# Fitting a minibinder to leucyl/phenylalanyl-tRNA--protein transferase

An arginine projects from a helix of bacterial leucyl/phenylalanyl-tRNA--protein transferase, offering a binder both a charged tip and a long hydrocarbon stem. Nearby on this target lie a leucine, a methionine and loops containing glycine and proline.

Target sequence: MRPIQRIRDEDGIPVSPARVLRSYMERCFPMSDHREGKIFWVRPTERAIITWDCYRIPRSLRRSLKKTTLRFTTDVAFGAVIEACAARHETWISHDIEQLFRQLHNIGLAHSVEAWDEAGRLVGGIYGLVVGGIFAGESMFHLETGAGKMCIVALIEHLQSLGFSALDCQQQTPHMEMFGAQLIRDDVYSMMVASSTPPGGWDESRFPAHPG

Starting minibinder, 76 residues: MSEELKEKFVEKMEKFIEENSGKPYLPYYLNILLQIVGKVQTEEELDELFDKMKEFVKLYEAGKKEEAEKIIKSLQ

Structure prediction before any mutation:
């Protein structure tokens, strides 16, 4: 029997799903500096958060959603989504991070949203992690204009239906700001996580067939 | 929580995940544990937390959600 090789961070400490969950509750998330890189931990001083009272869909995106022929799913192709996110020229998603999130997906804590074209090709997606009653969006990609943003709309609609409190975008970008993301300090984030109510599960049957 | 207590928490979580592998509500149980653990100050409180969570899981899996909820309230 061959031993299963453990994932270890840059200090040689084993990294399991349990350790990741503890780290996220302490507002630390894993990163690497390239595909073969070791995991190191980052604790930001502030984060971009979308709360439902601040959330808005830009008008142009709302019109695109009404016209789109894309299909949206959840948890159909988690592996393909994270691989597509990692395929960028300069990526923080190492092989170790990918394997770690596949493990988190297998225990039901990491989830994906997929966008499919009419030919059945994966053309956009986002994945992330459940942290209490908040969903931490980890990464997204698109191969067609707007596909990633439409996945965000589908994701937020699903989170609302499941009773999540907010979407953690991690970094403020102009696109996240357009959805109503706001920068908050780490201590405020800590209180939001602590006061959030964990949802009962990721019920795929509630996933919106027609987001928007 | 001390670093030593945090390491014991991770060990107990790993065992909990393994013991409850494949259960559809496992993510819910894990997030309850994570919400409560911040109040734990001693190894005795940590042991009690996990003992109560085992009781919670048994009741919740049996469909006795109201009885299970009483277990969690006793920890808060």

All structures and outcomes here are computed predictions, with no binding measured. Each variant is made from the current lead, initially the starting design, and compared with it. Changes are always in the binder.

## 1. Leu34 to Lys

Does Leu34 to Lys improve the binder's predicted affinity?

No, predicted affinity drops sharply. Leu34, on the binder's second helix, rests against target Leu21 and Met25. With lysine there, the binder cannot be placed reliably. The likely cause is the cost of burying a charge among hydrophobic side chains.

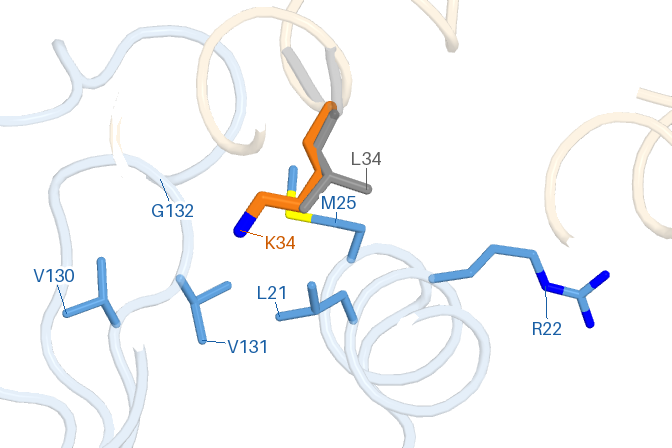
Leu34 to Lys, overlaid on the earlier pose, with the old side chain gray, the new one orange, and target residues including Leu21 and Met25 blue. In every panel, a dashed line is a polar contact in that particular model; some don't hold up in repeat predictions, and the text doesn't count them.

## 2. Gln35 to Lys

Can Gln35 to Lys be regarded as beneficial for modelled engagement of the target?

No, it is inconsequential in the model. Gln35, on the second helix, hydrogen-bonds to the backbone of target Val193 and lies against target Pro198. Lysine bonds to the backbone of target Ser196 instead, and binder Met13 gains contact with target Ala18. These gains may offset the losses, but the starting design remains the current lead.

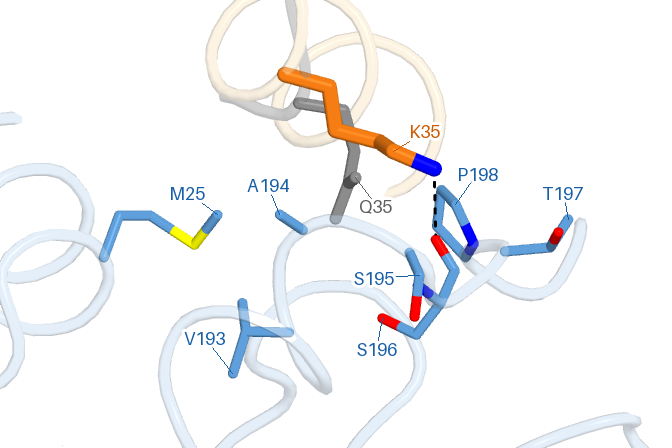
Gln35 to Lys, with target Val193, Ser196 and Pro198.

## 3. Val10 to Lys

Is it true that Val10 to Lys would leave predicted binding unaffected?

No, predicted binding would drop steeply. Val10, on the first helix, nestles against target Ala18, Arg19 and Arg22, whereas the lysine variant has no dependable placement. A long, positive side chain probably fits poorly beside two arginines.

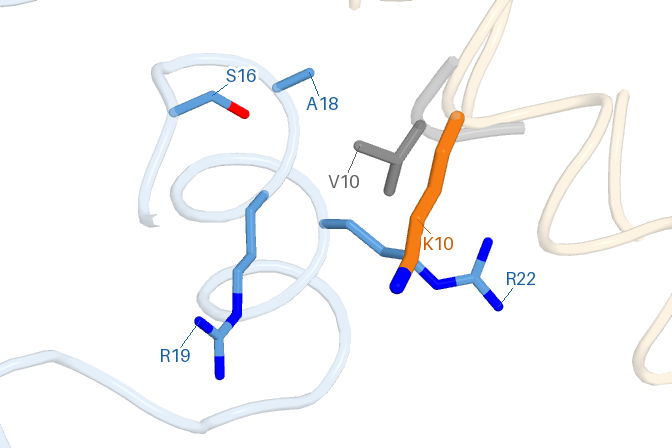
Val10 to Lys, with target Ala18, Arg19 and Arg22.

## 4. Glu14 to Ile

Up, down, or flat: predicted binding after Glu14 to Ile?

Down. Glu14, on the first helix, touches target Ser16 and hydrogen-bonds to it. Isoleucine only grazes target Ser16 and Ala18, and its side chain cannot form such a bond. Binder Asn31 also loses its contact and backbone hydrogen bond with target Gly132, so the cost may arise in both places.

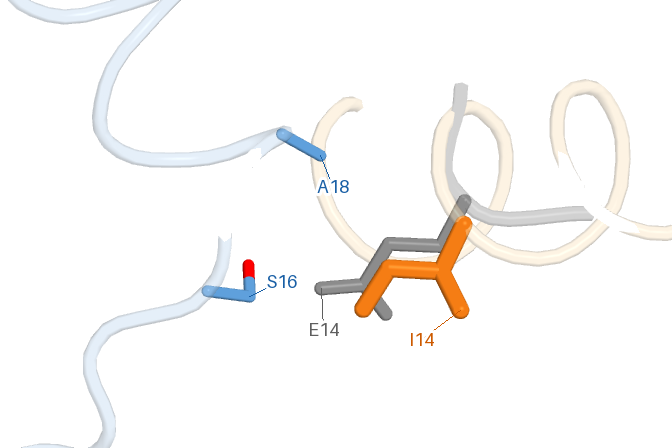
Glu14 to Ile, with target Ser16 and Ala18.

## 5. Ser21 to Met

Does Ser21 to Met improve the computed affinity?

Yes, computed affinity improves, and this variant becomes the current lead. Ser21, in a binder loop, makes no lasting contact with the target. The longer, hydrophobic methionine reaches target Ile107. Binder Leu26 joins it there, and binder Met13 meets target Ala18. Covering more nonpolar surface plausibly explains the gain.

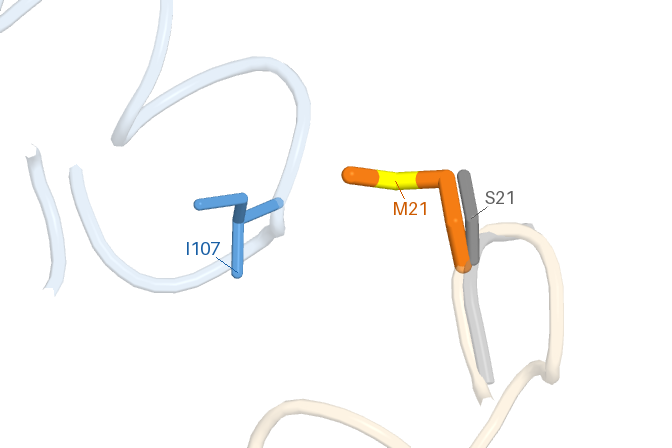
Ser21 to Met, with target Ile107.

## 6. Met21 to Tyr

Can Met21 to Tyr be considered beneficial for predicted engagement?

No, it is predicted to be detrimental, so Met21 stays. Tyrosine still touches target Ile107, but binder Leu26 no longer does, although binder Tyr28 gains target Pro198. A rigid ring may share the isoleucine's surface less easily than flexible methionine.

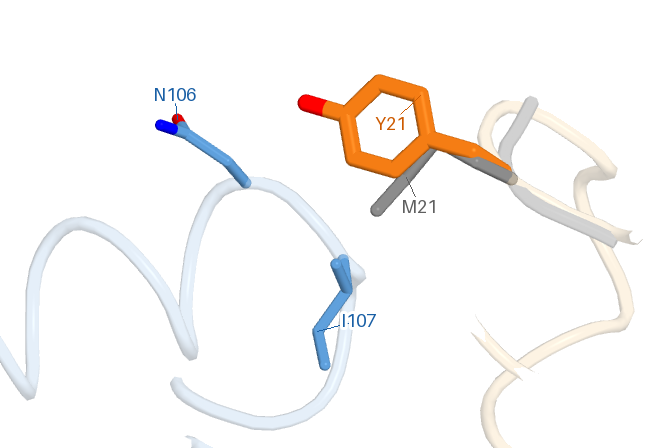
Met21 to Tyr, with target Asn106 and Ile107.

## 7. Leu34 to Met

Is it true that Leu34 to Met would leave modelled binding unaffected?

No, modelled binding would rise, and Met34 joins Met21 in the current lead. Before the change, Leu34 touches target Leu21, Arg22 and Met25. Methionine keeps target Leu21 and Met25 and trades the arginine for Val131, on a target strand. Being nonpolar and unbranched, it may settle into this patch more comfortably than leucine.

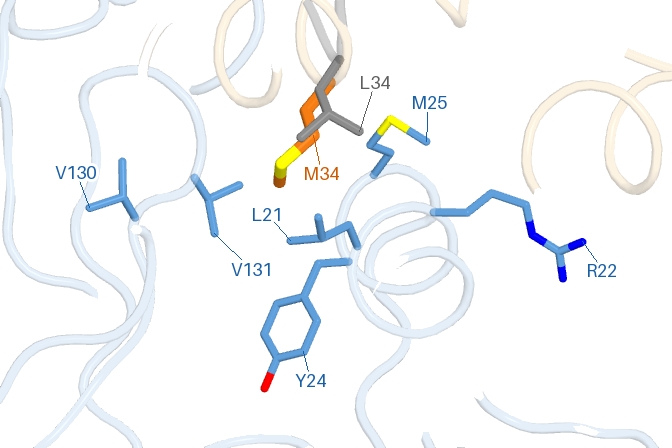
Leu34 to Met, with target Leu21, Arg22, Met25 and Val131.

## 8. Asn31 to His

Up, down, or flat: computed binding after Asn31 to His?

Down, by a wide margin. Asn31, on the second helix, hydrogen-bonds to the backbone of target Gly132. Histidine touches target Gly132 and Pro198 without that bond. Among other shifts, binder Met13 and Met34 both lose target Leu21, while binder Ile17 and Tyr25 gain contacts. The ring probably cannot reproduce the smaller amide's geometry against this loop.

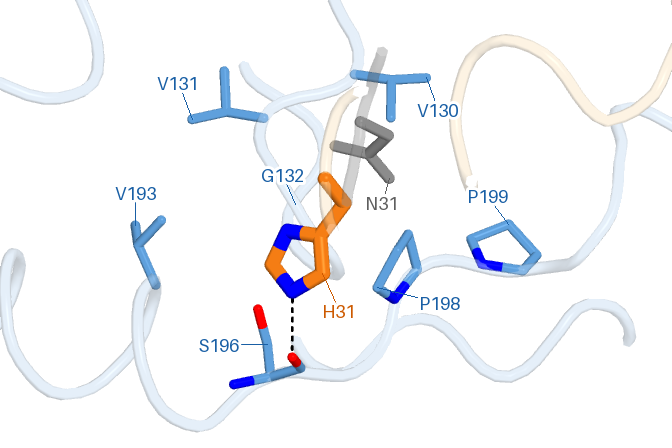
Asn31 to His, with target Val130, Gly132 and Pro198.

## 9. Leu30 to Pro

Does Leu30 to Pro improve the expected affinity?

No, expected affinity falls greatly. Leu30, on the second helix, leans on target Leu109. Proline merely brushes target Leu21 and Leu109, and binder Met13 loses target Leu21. Proline also lacks the backbone NH needed for helical hydrogen bonding, so it may distort the helix as well as remove hydrophobic contact.

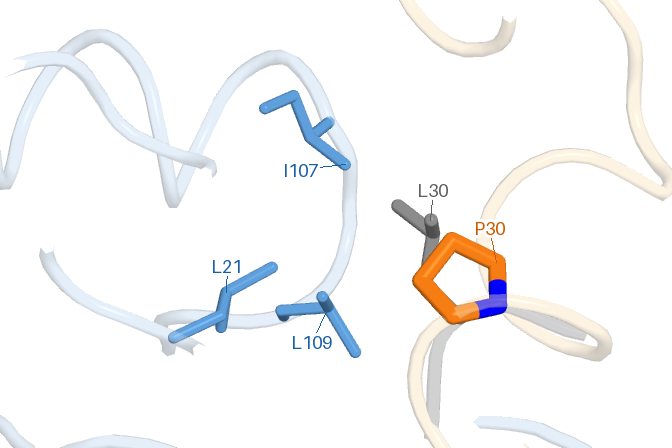
Leu30 to Pro, with target Leu21, Ile107 and Leu109.

## 10. Pro27 to Val

Can Pro27 to Val be regarded as beneficial for computed engagement?

No, it is computed to be detrimental. Both residues touch target Gly108 and Leu109, but with valine, binder Leu30 loses target Leu109 and binder Asn31 loses its bond to target Gly132. First-helix contacts shift too, including a new salt bridge from binder Glu7 to target Arg19. Proline often suits the start of a helix, and here it may help position the second one.

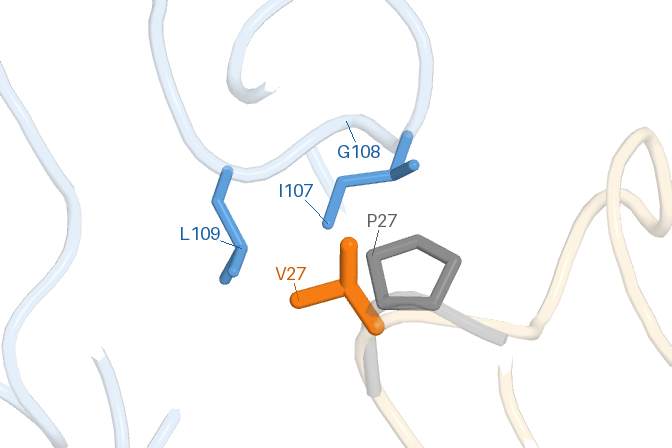
Pro27 to Val, with target Ile107, Gly108 and Leu109.

## 11. Gln76 to Asn

Is it true that Gln76 to Asn would leave predicted binding unaffected?

Yes, predicted binding is essentially unaffected. Gln76, the binder's last residue, only skims target Pro198, and the shorter asparagine has no persistent contact. Binder Met13 loses target Ala18 without evident cost. The chain end seems to contribute little, and the current lead keeps Gln76.

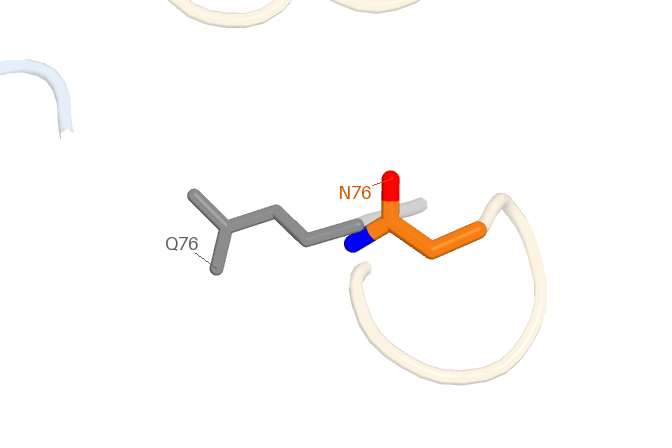
Gln76 to Asn, with the old binder overlaid on the new pose and no target residue near enough to draw.

## 12. Gln35 to Lys

Up, down, or flat: predicted binding after Gln35 to Lys, now alongside Met21 and Met34?

Down, and steeply. In the current lead, Gln35 touches target Gly132 and Pro198 and hydrogen-bonds to the backbones of target Val193 and Ser196, as well as to that serine's side chain. Lysine makes only glancing contact with target Ala194 and Ser196. Binder Lys6 also loses target Arg22, while binder Ile17 gains target Ala18.

The same change is neutral in variant 2. Here glutamine has more bonds to lose and lysine forms no replacement, which probably accounts for the difference.

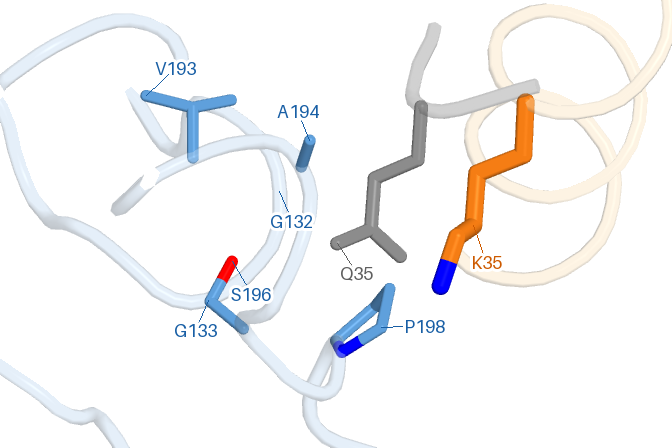
Gln35 to Lys, with target Gly132, Val193, Ala194, Ser196 and Pro198.

## 13. Phe9 to Tyr

Does Phe9 to Tyr improve the modelled affinity?

No, modelled affinity is steady, and Phe9 stays. At this first-helix position, either ring lies against target Arg22 and Met25. The added hydroxyl appears neither to find a partner nor to get in the way.

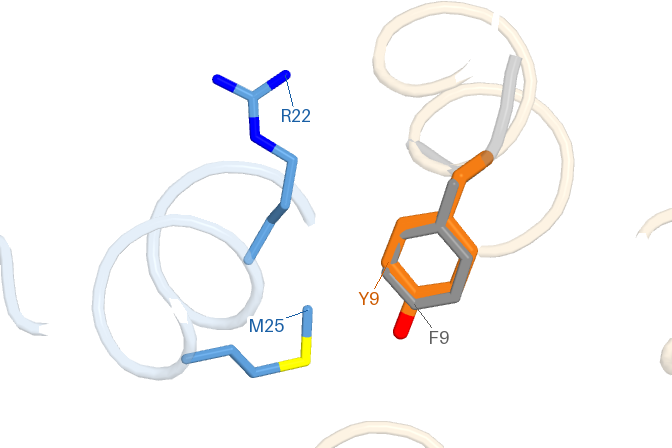
Phe9 to Tyr, with target Arg22 and Met25.

## 14. Met34 to Ala

Can Met34 to Ala be considered beneficial for predicted engagement?

Yes, it is predicted to be beneficial, and the current lead now carries Met21 and Ala34. Alanine gives up target Val131 but still touches target Leu21 and Met25. Binder Glu14 gains a salt bridge to target Arg6, binder Tyr28 reaches target Pro198, and binder Asn31 meets target Leu21 as binder Met13 leaves it.

A small nonpolar side chain may let the whole binder seat better. Evidently, the contact with target Val131 gained in variant 7 is dispensable.

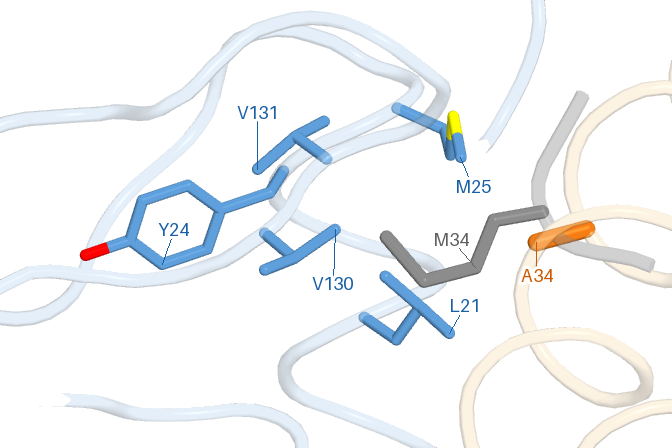
Met34 to Ala, with target Leu21, Met25 and Val131.

## 15. Asn31 to Val

Is it true that Asn31 to Val would leave computed binding unaffected?

No, computed binding would drop. Asn31 now touches target Leu21, Gly132 and Pro198 and bonds to the glycine's backbone. Valine exchanges target Leu21 for Val130 and cannot make that bond, a likely reason for the decline. Binder Ile32 gains target Pro198, but binder Leu26 and Ala34 lose target Ile107 and Met25, respectively.

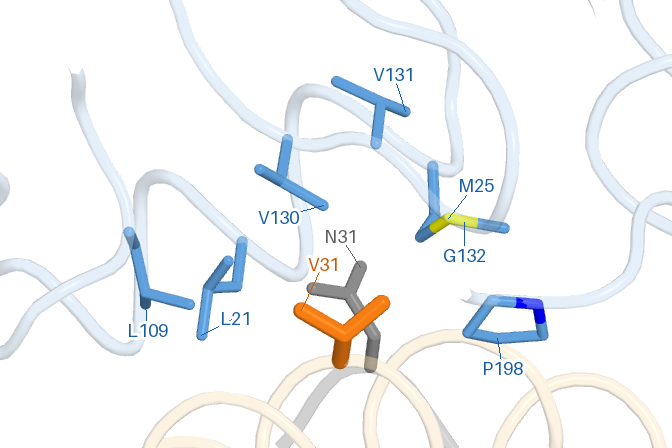
Asn31 to Val, with target Leu21, Val130, Gly132 and Pro198.

## 16. Met13 to Leu

Up, down, or flat: modelled binding after Met13 to Leu?

Far down. Met13, on the first helix, only grazes target Ala18 and Leu21, and leucine sits more firmly against that alanine, so the local contacts do not explain the result. Elsewhere, binder Tyr28, Asn31 and Gln35 lose target Pro199, Leu21 and Met25, respectively. The branched side chain may indirectly shift the second helix.

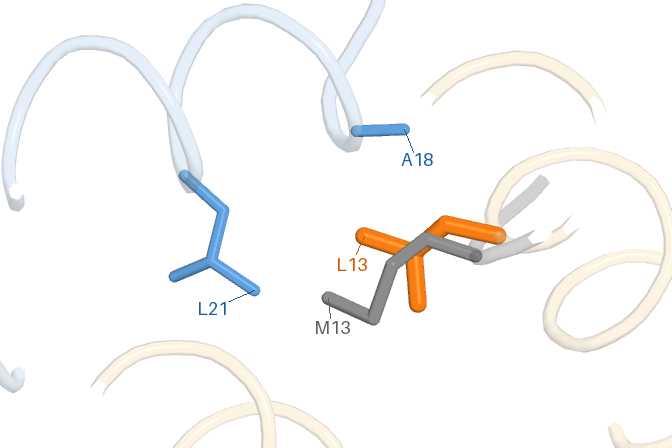
Met13 to Leu, with target Ala18 and Leu21.

## 17. Asn31 to Ile

Does Asn31 to Ile improve the predicted affinity?

No, predicted affinity drops. Isoleucine touches target Leu109, Val130, Gly132 and Pro198 but lacks asparagine's hydrogen bond. As with valine, binder Leu26 loses target Ile107 and binder Ala34 loses target Met25. Histidine, valine and isoleucine all forfeit the bond to target Gly132 and all fare worse, suggesting that added nonpolar contact cannot replace it.

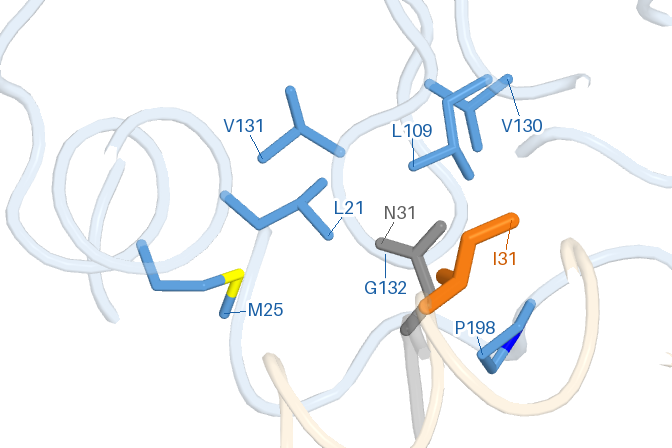
Asn31 to Ile, with target Leu109, Val130, Gly132 and Pro198.

## 18. Ile17 to Trp

Can Ile17 to Trp be regarded as beneficial for modelled engagement?

No, it is detrimental in the model. Ile17, on the first helix, rests on target Ile107. Tryptophan keeps that contact and adds target Pro17, while binder Met13, Pro27 and Ile32 also gain contacts. However, binder Met21 loses target Ile107, and binder Glu14 loses its salt bridge to target Arg6 and its close fit against target Ser16. The bulky ring may displace useful neighbours.

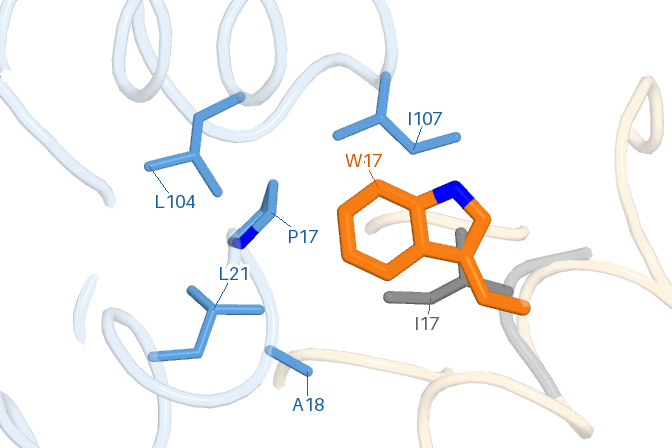
Ile17 to Trp, with target Pro17, Ala18 and Ile107.

## What this target wants from a binder

The best design is variant 14, which differs from the start by Ser21 to Met and Leu34 to Ala. It is predicted to bind far better than the start, with a confidently modelled interface.

Final sequence: MSEELKEKFVEKMEKFIEENMGKPYLPYYLNILAQIVGKVQTEEELDELFDKMKEFVKLYEAGKKEEAEKIIKSLQ

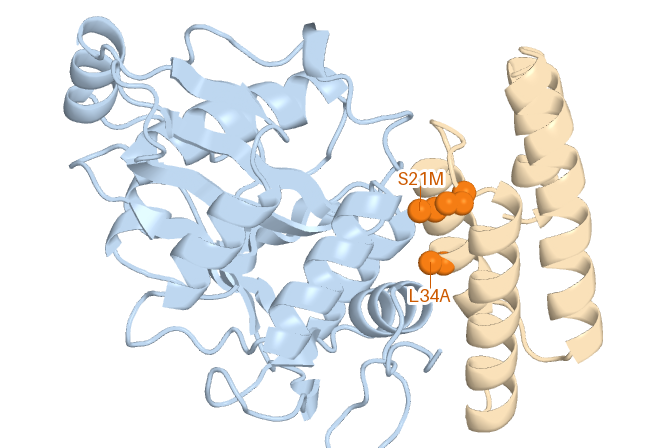
The whole final complex, with the target pale blue, the binder pale orange, and the changed side chains, Met21 and Ala34, as orange spheres.

The predictions favor nonpolar side chains of suitable size against the target's hydrophobic surfaces. At binder position 34, facing target Leu21 and Met25, alanine ranks above methionine, and methionine above leucine. Around target Ile107, they favor binder Ile17 and a flexible Met21, accompanied by Leu26. Binder Pro27 and Leu30 cover target Leu109, and binder Val10 lies against target Arg19 and Arg22.

They also favor polar groups with specific partners. The amides of binder Asn31 and Gln35 bond to the target's backbone, the first at Gly132 and the second at Val193 and Ser196. Binder Glu14 pairs with target Arg6 and Ser16. Binder Lys6 forms a salt bridge with target Glu26, and binder Tyr28 lies along target Pro198 to Gly200, though no variant tests either position.

In the binder, the predictions argue against lysine at 10 or 34, proline at 30, valine at 27, large rings at 17 or 21, and giving up the hydrogen bonds at 14, 31 or 35. Methionine is strongly preferred to leucine at 13, despite its light contact. Tyrosine at 9 and asparagine at 76 make little difference, although position 35 shows that a change tolerated in one design can be costly in another.